# A nanobody against a Catenibacillus scindens HEAT repeat protein

A methionine, offering a flexible nonpolar side chain among several glutamates, marked the helical site on this target, a HEAT repeat protein from Catenibacillus scindens. All structures and binding outcomes here were predicted by computation, and none came from an assay.

Target sequence: MSKLDKVQKVVHKGKVHELVKLTQDKEEEIRMAAVSGLGEVGGDDGFNALIALLESEDEEIKIAAVKALAIVNNDHAETHLRYLMEHDSNPKIQEAIRKSLSILSKSSH

Starting nanobody: DVQLVESGGGLVQPGGSLRLSCAASESLASFNSMAWYRQGPGEQRELVAVIIFEDIKLYADSVKGRFTISRDNAKNMVYLLMSNLRPEDTAVYYCNRLSDGPWGQGTQVTVSS

Computed backbone of the complex, before any changes:
């Protein structure tokens, strides 16, 4: 069973703590799958984990967390994304936030 | 909620190519990742390829360099382009989110001379 198969099973069982550990995996693909999985699991725990990842020093983790917040079912995702947009001048972060906010506005319908 | 229907399988000779399609009943833009899995005869279902968000593509070692996953959110489609097929690629192929179910009927790929 591959590490990606392990991430899949962790997502299915809703184990947020295990996904958070996997965001620190040595392999980039596993880190990205774990962040994506936090969005799939969602709930308060998945949302709070993603919000914490917005503070990551790893640019790719931060961008992934921004993208995952677009699909989590939490009313506060937009507020956090707008705050980050105002406080992070990185053009890549800014672009990811704009895309996520666009998705959030459409899915609220 | 979202229904996913796999198609494009068939019988092909070794070295051949196929493109699998996965049609979604709802917008794929609402999903972080999409994946292809396969289950060979007497084997467990295994993850073959994943596209995370829209542009990060990851593959099982057994298919790297031969398979390409892609997605078209406008058409609500996910694809798996398979080239240089081998008998060990024979399986039922499924698409899904990066999750452990539920599963559709899949599409059969058979690689045989």
């Amino acid at each position: 069973m591959s590490k990606l198969d392990k991430v899949q099973k962790v997502v299915h069982k809703g184990k947020v703590h295990e996904l958070v550990k996997l965001t620190q995996d040595k392999e980039e693909e596993i880190r990205m799958a774990a962040v994506s999985g936090l969005g799939e699991v969602g709930g308060d725990d998945g949302f709070n984990a993603l919000i914490a990842l917005l503070e990551s020093e790893d640019e790719e983790i931060k961008i992934a967390a921004v993208k995952a917040l677009a699909i989590v079912n939490n009313d506060h995702a937009e507020t956090h994304l707008r705050y980050l947009m105002e406080h992070d001048s990185n053009p890549k972060i800014q672009e990811a936030i704009r895309k996520s906010l666009s998705i959030l506005s459409k899915s609220s319908h | 909620d979202v229904q996913l229907v796999e198609s494009g399988g068939g019988l092909v000779q070794p070295g051949g190519s196929l493109r699998l399609s996965c049609a979604a009943s709802e917008s794929l833009a609402s999903f972080n990742s999409m994946a292809w899995y396969r289950q060979g005869p007497g084997e467990q279902r295994e993850l073959v390829a994943v596209i995370i968000f829209e542009d990060i593509k990851l593959y099982a070692d057994s298919v790297k360099g031969r398979f390409t996953i892609s997605r078209d959110n406008a058409k609500n489609m996910v694809y798996l382009l398979m080239s240089n097929l081998r008998p060990e690629d024979t399986a039922v192929y499924y698409c899904n989110r990066l999750s452990d179910g539920p599963w559709g009927q899949g599409t059969q790929v058979t690689v045989s001379s």

Numbering ran sequentially along each chain, without an antibody scheme. Residues belong to the binder unless labelled as the target's. Each design was compared with the parent sequence, the best up to that point.

## Design 1

The p.Ser33Lys and p.Leu98Ala variant, set against the parent sequence, was a much weaker predicted binder. Ser33 in CDR1 had grazed target Ser36 and Glu40, and Leu98 in CDR3 had rested on target Gln8. No reliable pose emerged, so the new contacts were unknown.

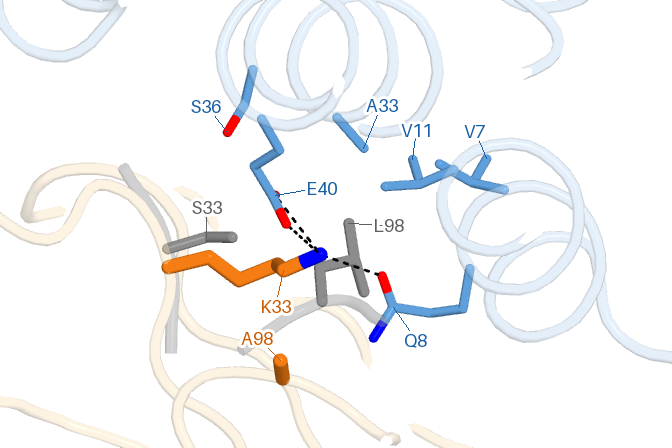
p.Ser33Lys and p.Leu98Ala near target Gln8, Ser36 and Glu40, with old side chains gray, new ones orange and target residues blue. In every panel, a dashed line is a polar contact in that particular model; the text counts only contacts that most of the models share.

## Design 2

The p.Ile52Val and p.Ile56Tyr variant was a stronger predicted binder than the parent sequence. In CDR2, Val52 kept isoleucine's contacts with target Met32 and Ala33. Ile56 had reached only target Met32, whereas Tyr56 also lay against target Glu28 and Glu29 and hydrogen-bonded to target Glu28 and Glu60. A ring with a polar tip plausibly suited this mixed surface. Both replacements were carried forward.

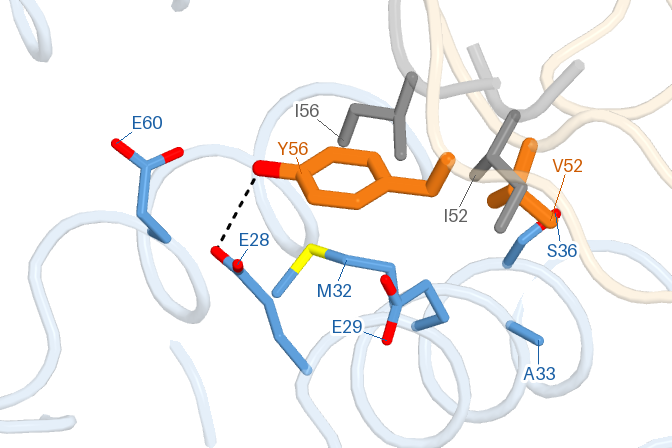
p.Ile52Val and p.Ile56Tyr beside target Glu28, Met32, Ala33 and Glu60.

## Design 3

Grafting p.Ser30Asn and p.Gly101Lys onto the parent sequence improved its modelled grip. Position 30 in CDR1 still only brushed target Ile71, now with target Ile103 too, and position 101 in CDR3 made no lasting contact either way. These contacts explained little, although the backbones of Leu98 and Ser99 gained hydrogen bonds to target Glu40. Both replacements were kept.

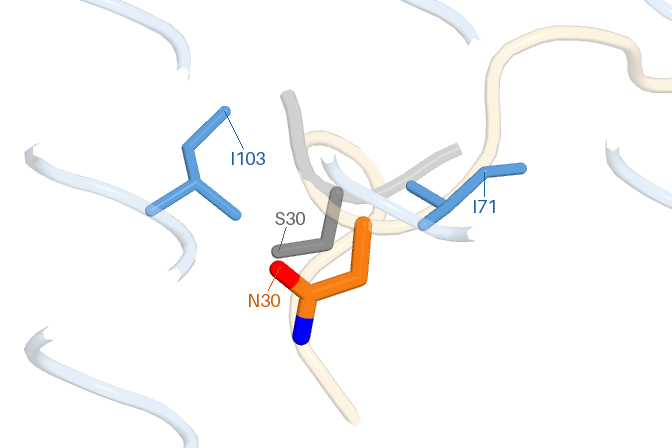
p.Ser30Asn near target Ile71 and Ile103.

## Design 4

The p.Asn32Leu and p.Leu58Ile variant was predicted to bind more strongly. Asn32 in CDR1 had touched target Ile71 and hydrogen-bonded to the backbone of target Lys67. Leucine gave up that bond but covered target Gly39, Glu40, Ala68 and Ile71, probably a better match for a largely nonpolar patch, and Ser33 gained hydrogen bonds to target Glu40. In CDR2, Ile58 retained target Leu4 and Glu29 but lost target Ile30. This design became the parent sequence.

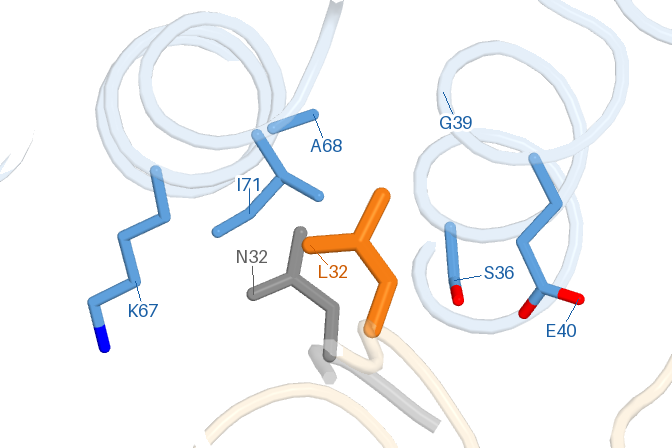
p.Asn32Leu among target Gly39, Glu40, Lys67, Ala68 and Ile71.

## Design 5

With p.Leu32Met and p.Ile58Asn, predicted binding weakened sharply. Methionine kept most of leucine's patch but traded target Glu40 for target Ser36. Asn58 lost target Glu29, and its amide may have been a poor partner for the remaining, nonpolar target Leu4. Neither replacement was kept.

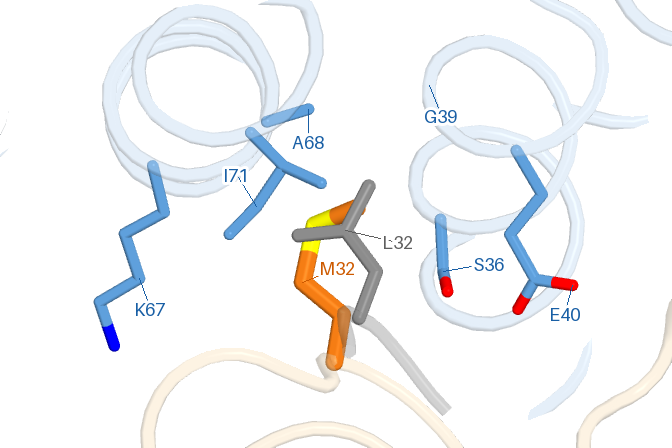
p.Leu32Met near target Ser36, Gly39, Glu40 and Ile71.

## Design 6

Set against the parent sequence, the p.Leu32Gly and p.Ser99Asn variant was a far weaker predicted binder. Glycine, lacking a side chain, scarcely met the patch leucine had covered. Asn99 leaned on target Val11 and Glu40 without either of serine's hydrogen bonds to that glutamate. Both losses could have contributed.

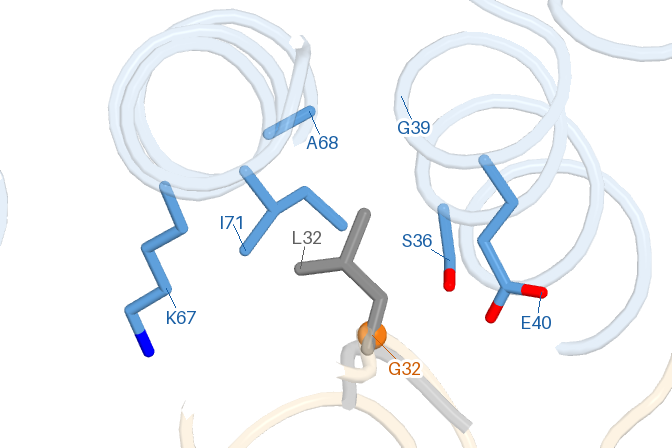
p.Leu32Gly opposite target Ser36, Glu40 and Ile71.

## Design 7

The p.Tyr56Ile and p.Ser99Thr variant was a much weaker binder than the parent sequence in the prediction. Ile56 kept target Glu29 and Met32 but lost target Glu28. Thr99 touched target Val11 and, despite its hydroxyl, no longer bonded to target Glu40, perhaps because its extra methyl altered the fit.

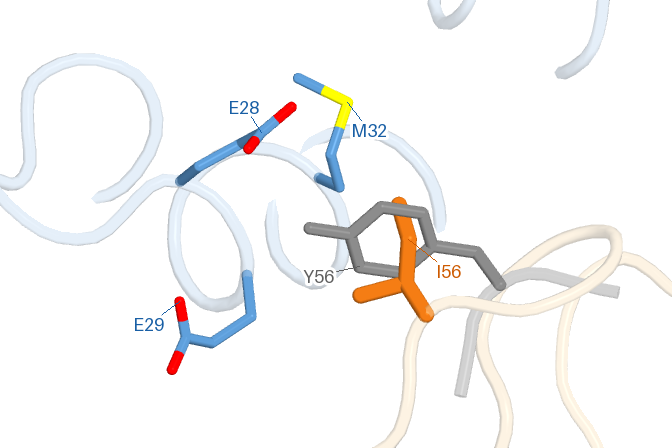
p.Tyr56Ile beside target Glu28, Glu29 and Met32.

## Design 8

Grafting p.Ile58Lys and p.Asp100Leu onto the parent sequence greatly loosened its modelled grip. Lys58 kept isoleucine's contacts, reached target Ile30 and formed a salt bridge with target Glu27. In CDR3, Leu100 still lay against target His12 but could not reproduce aspartate's hydrogen bonds to target Gln8 and His12. The new charge pair apparently failed to offset the losses.

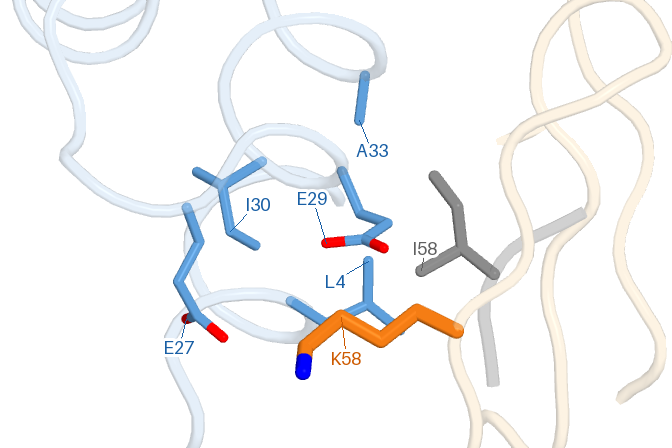
p.Ile58Lys near target Leu4, Glu27, Glu29 and Ile30.

## Design 9

The p.Ser33Ile and p.Val50Pro variant was expected to bind far less strongly. Ile33 pressed against target Ala33 and Ser36 and kept the backbone bond to target Glu40, but lacked a hydroxyl for the second bond. Pro50 in CDR2 largely lost valine's contact with target Leu4, and may also have strained its strand.

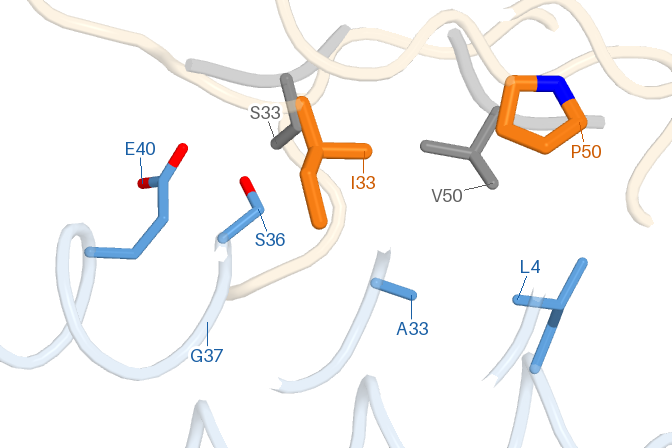
p.Ser33Ile and p.Val50Pro near target Leu4, Ala33, Ser36 and Glu40.

## Design 10

With p.Asn30Arg and p.Tyr56Thr, predicted binding weakened. Arg30 stayed peripheral, skimming target Ile71 and Ser107. Thr56 retained target Glu29 but seemed too short to reach target Glu28 and Met32 as tyrosine had. Ser33 also lost its bonds to target Glu40.

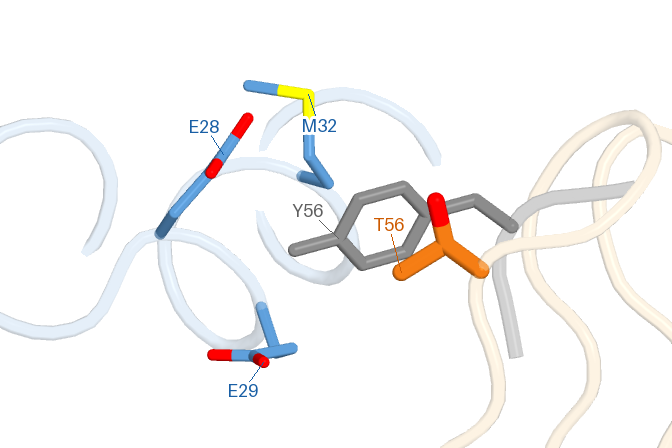
p.Tyr56Thr beside target Glu28, Glu29 and Met32.

## Design 11

The p.Asn30Trp and p.Ser33Lys variant, set against the parent sequence, was a much weaker predicted binder. Trp30 settled onto target Ile71, Ile103 and Ser107. Lys33 replaced serine's bonds to target Glu40 with a salt bridge and hydrogen-bonded to target Gln8, Ala33 and Ser36. However, the pose shifted and Leu32 lost target Gly39 and Glu40, suggesting that the added bulk disturbed the existing fit.

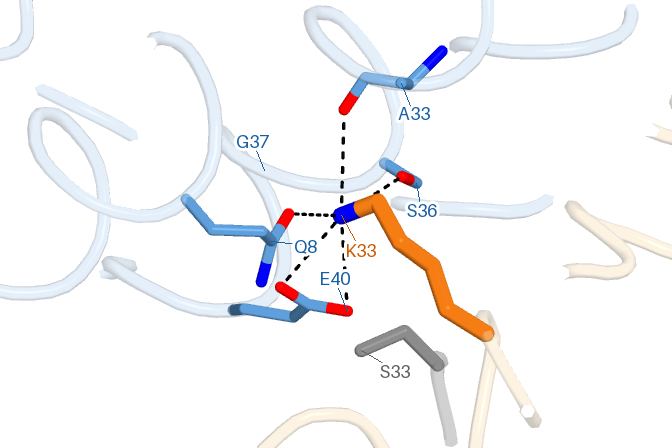
p.Ser33Lys among target Gln8, Ala33, Ser36 and Glu40.

## Design 12

The p.Tyr56His and p.Ile58Thr variant was a weaker predicted binder than the parent sequence. His56 kept target Met32 and hydrogen-bonded to target Glu29, but lost target Glu28. Thr58 held only target Leu4. Both smaller side chains covered less of the target, a possible cause.

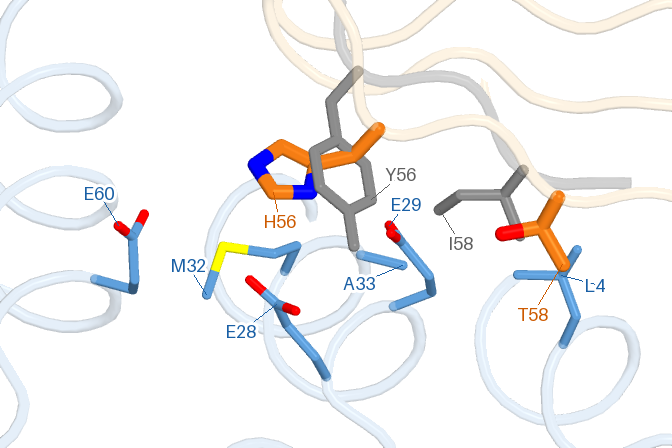
p.Tyr56His and p.Ile58Thr near target Leu4, Glu28, Glu29 and Met32.

## Design 13

Grafting p.Tyr56His and p.Leu98Ala onto the parent sequence loosened its predicted grip severely. His56 now met only target Met32. Leu98 had packed against target Gln8 and Val11, with backbone bonds to target Gln8 and Glu40, whereas alanine held no steady contact. The leucine side chain may therefore have positioned its own backbone.

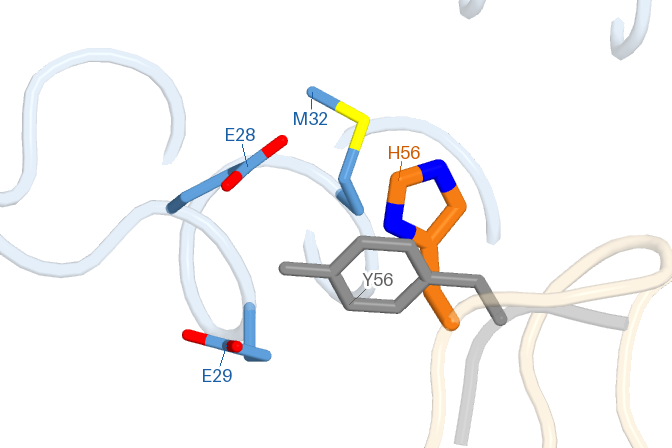
p.Tyr56His opposite target Glu28, Glu29 and Met32.

## Design 14

The p.Ser33Asn and p.Arg97Ile variant was predicted to bind less strongly. Asn33 hydrogen-bonded to target Ser36 and Glu40 but lacked serine's backbone bond. In CDR3, Ile97 packed against target Glu40, which arginine had only grazed. Removing a positive charge beside that carboxylate may have been costly.

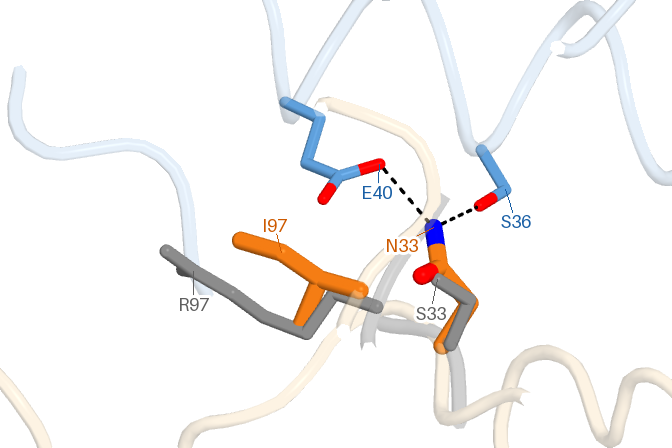
p.Ser33Asn and p.Arg97Ile beside target Ser36 and Glu40.

## Design 15

With p.Asn30Tyr and p.Val52Leu, predicted binding held roughly steady. Tyr30 lay against target Ile71 and Ile103, and Leu52 exchanged valine's contact with target Ser36 for target Met32 and Ala33. Losses elsewhere, including that of Val50 on target Leu4, may have cancelled any gain. The parent sequence was retained.

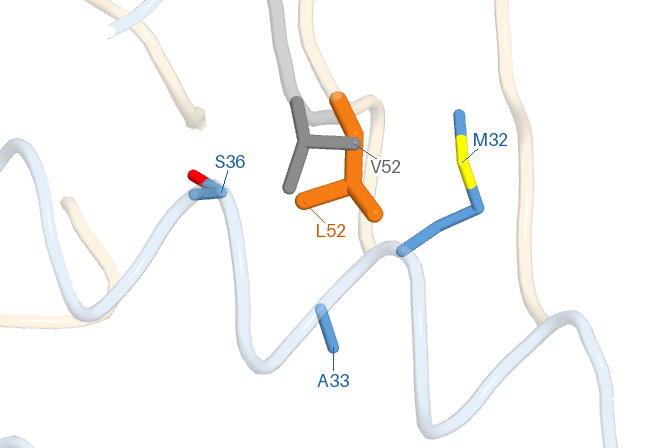
p.Val52Leu near target Met32, Ala33 and Ser36.

## Design 16

Set against the parent sequence, the p.Phe53Ser and p.Lys57Thr variant was a far weaker predicted binder, with no dependable pose. In CDR2, Phe53 had spanned target Met32, Val35, Ser36, Ala64 and Lys67, while Lys57 had merely brushed target Glu29. Losing the ring was the likelier cause.

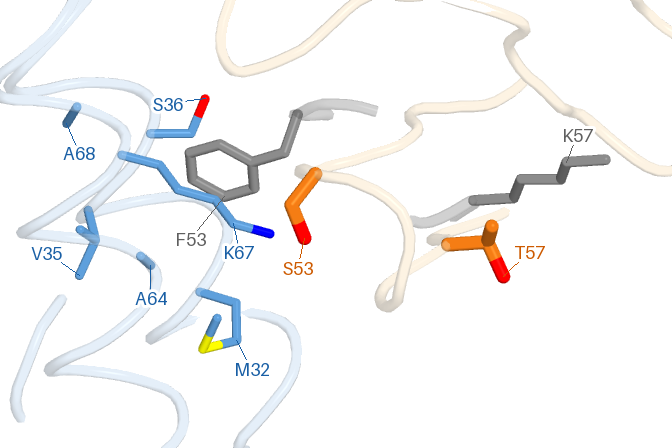
p.Phe53Ser and p.Lys57Thr with target Met32, Val35, Ser36, Ala64 and Lys67.

## Design 17

The p.Tyr56Trp and p.Ile58His variant was a much weaker modelled binder than the parent sequence. Trp56 covered target Glu28, Met32 and Glu60 but lost target Glu29 and tyrosine's hydrogen bond, suggesting that ring size alone was insufficient. His58 kept isoleucine's partners, though with a more polar surface.

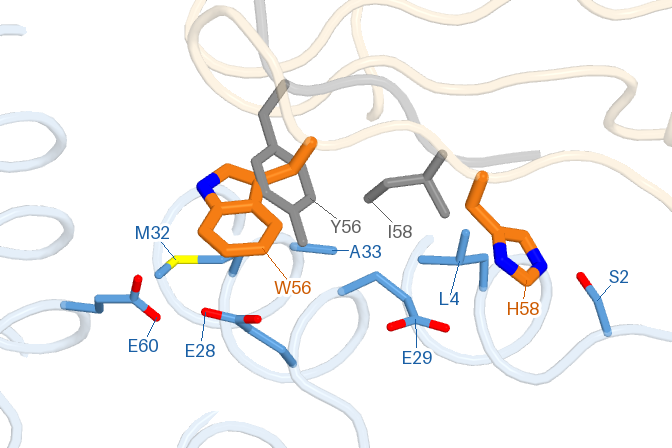
p.Tyr56Trp and p.Ile58His near target Leu4, Glu28, Glu29, Met32 and Glu60.

## Design 18

Grafting p.Leu32Asn and p.Tyr56Ile onto the parent sequence loosened its predicted grip. Both restored starting residues. Asn32 regained its bond to the backbone of target Lys67 but kept only target Ile71 from leucine's patch, and Ile56 again missed target Glu28. This supported the joint value of Leu32 and Tyr56.

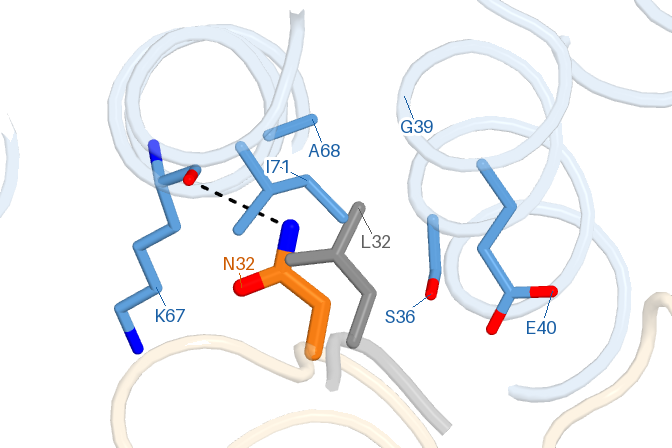
p.Leu32Asn near target Gly39, Lys67, Ala68 and Ile71.

## Design 19

The p.Phe53Ala and p.Leu98Asp variant was expected to bind far less strongly, and no credible pose was found. Alanine removed the ring from target Met32 and its neighbours. Aspartate put a negative charge where leucine had met target Gln8 and Val11, near target Glu40. Either could have disrupted the interface.

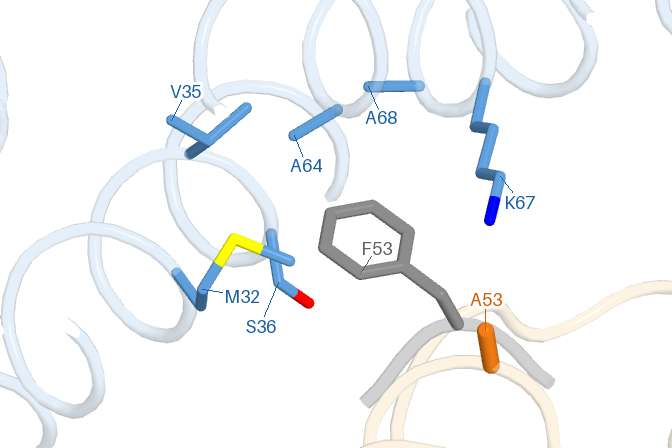
p.Phe53Ala laid onto the parent sequence's pose, near target Met32, Val35, Ala64 and Lys67.

## The best design and the target's preferences

Design 4 was the best overall, with a confidently modelled interface and far stronger predicted binding than the start. It carried p.Ser30Asn, p.Asn32Leu, p.Ile52Val, p.Ile56Tyr, p.Leu58Ile and p.Gly101Lys.

Final sequence: DVQLVESGGGLVQPGGSLRLSCAASESLANFLSMAWYRQGPGEQRELVAVIVFEDYKIYADSVKGRFTISRDNAKNMVYLLMSNLRPEDTAVYYCNRLSDKPWGQGTQVTVSS

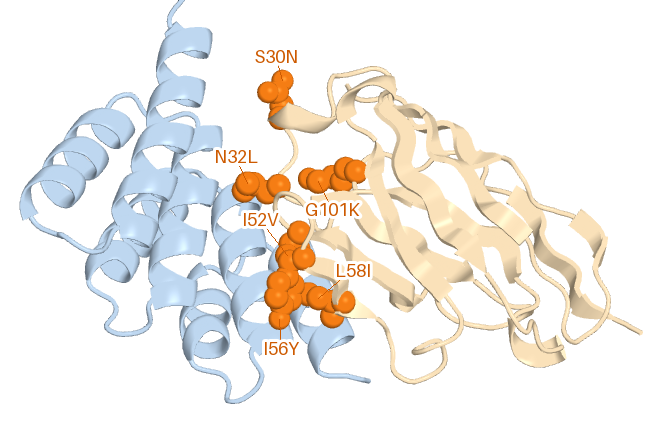
The whole final complex, with the target pale blue, the binder pale orange and side chains differing from the start as orange spheres.

Because replacements came in pairs, preferences at single positions remained inferences. The predictions favored Phe53 against target Met32 and its neighbours, with Tyr56 adding both packing and a hydrogen bond at target Glu28. They favored aliphatic side chains at 32 for target Ala68 and Ile71, at 50 and 58 for target Leu4, and at 98 for target Gln8 and Val11. Small, polar Ser33 and Ser99 suited target Glu40, and Asp100 suited target Gln8 and His12. Positions 30 and 52 appeared more tolerant.

The predictions disfavored designs that shrank 32, 53, 56 or 98, enlarged either serine, or put proline at 50 or polar residues at 58. New salt bridges did not rescue designs that disturbed the existing packing and hydrogen bonds.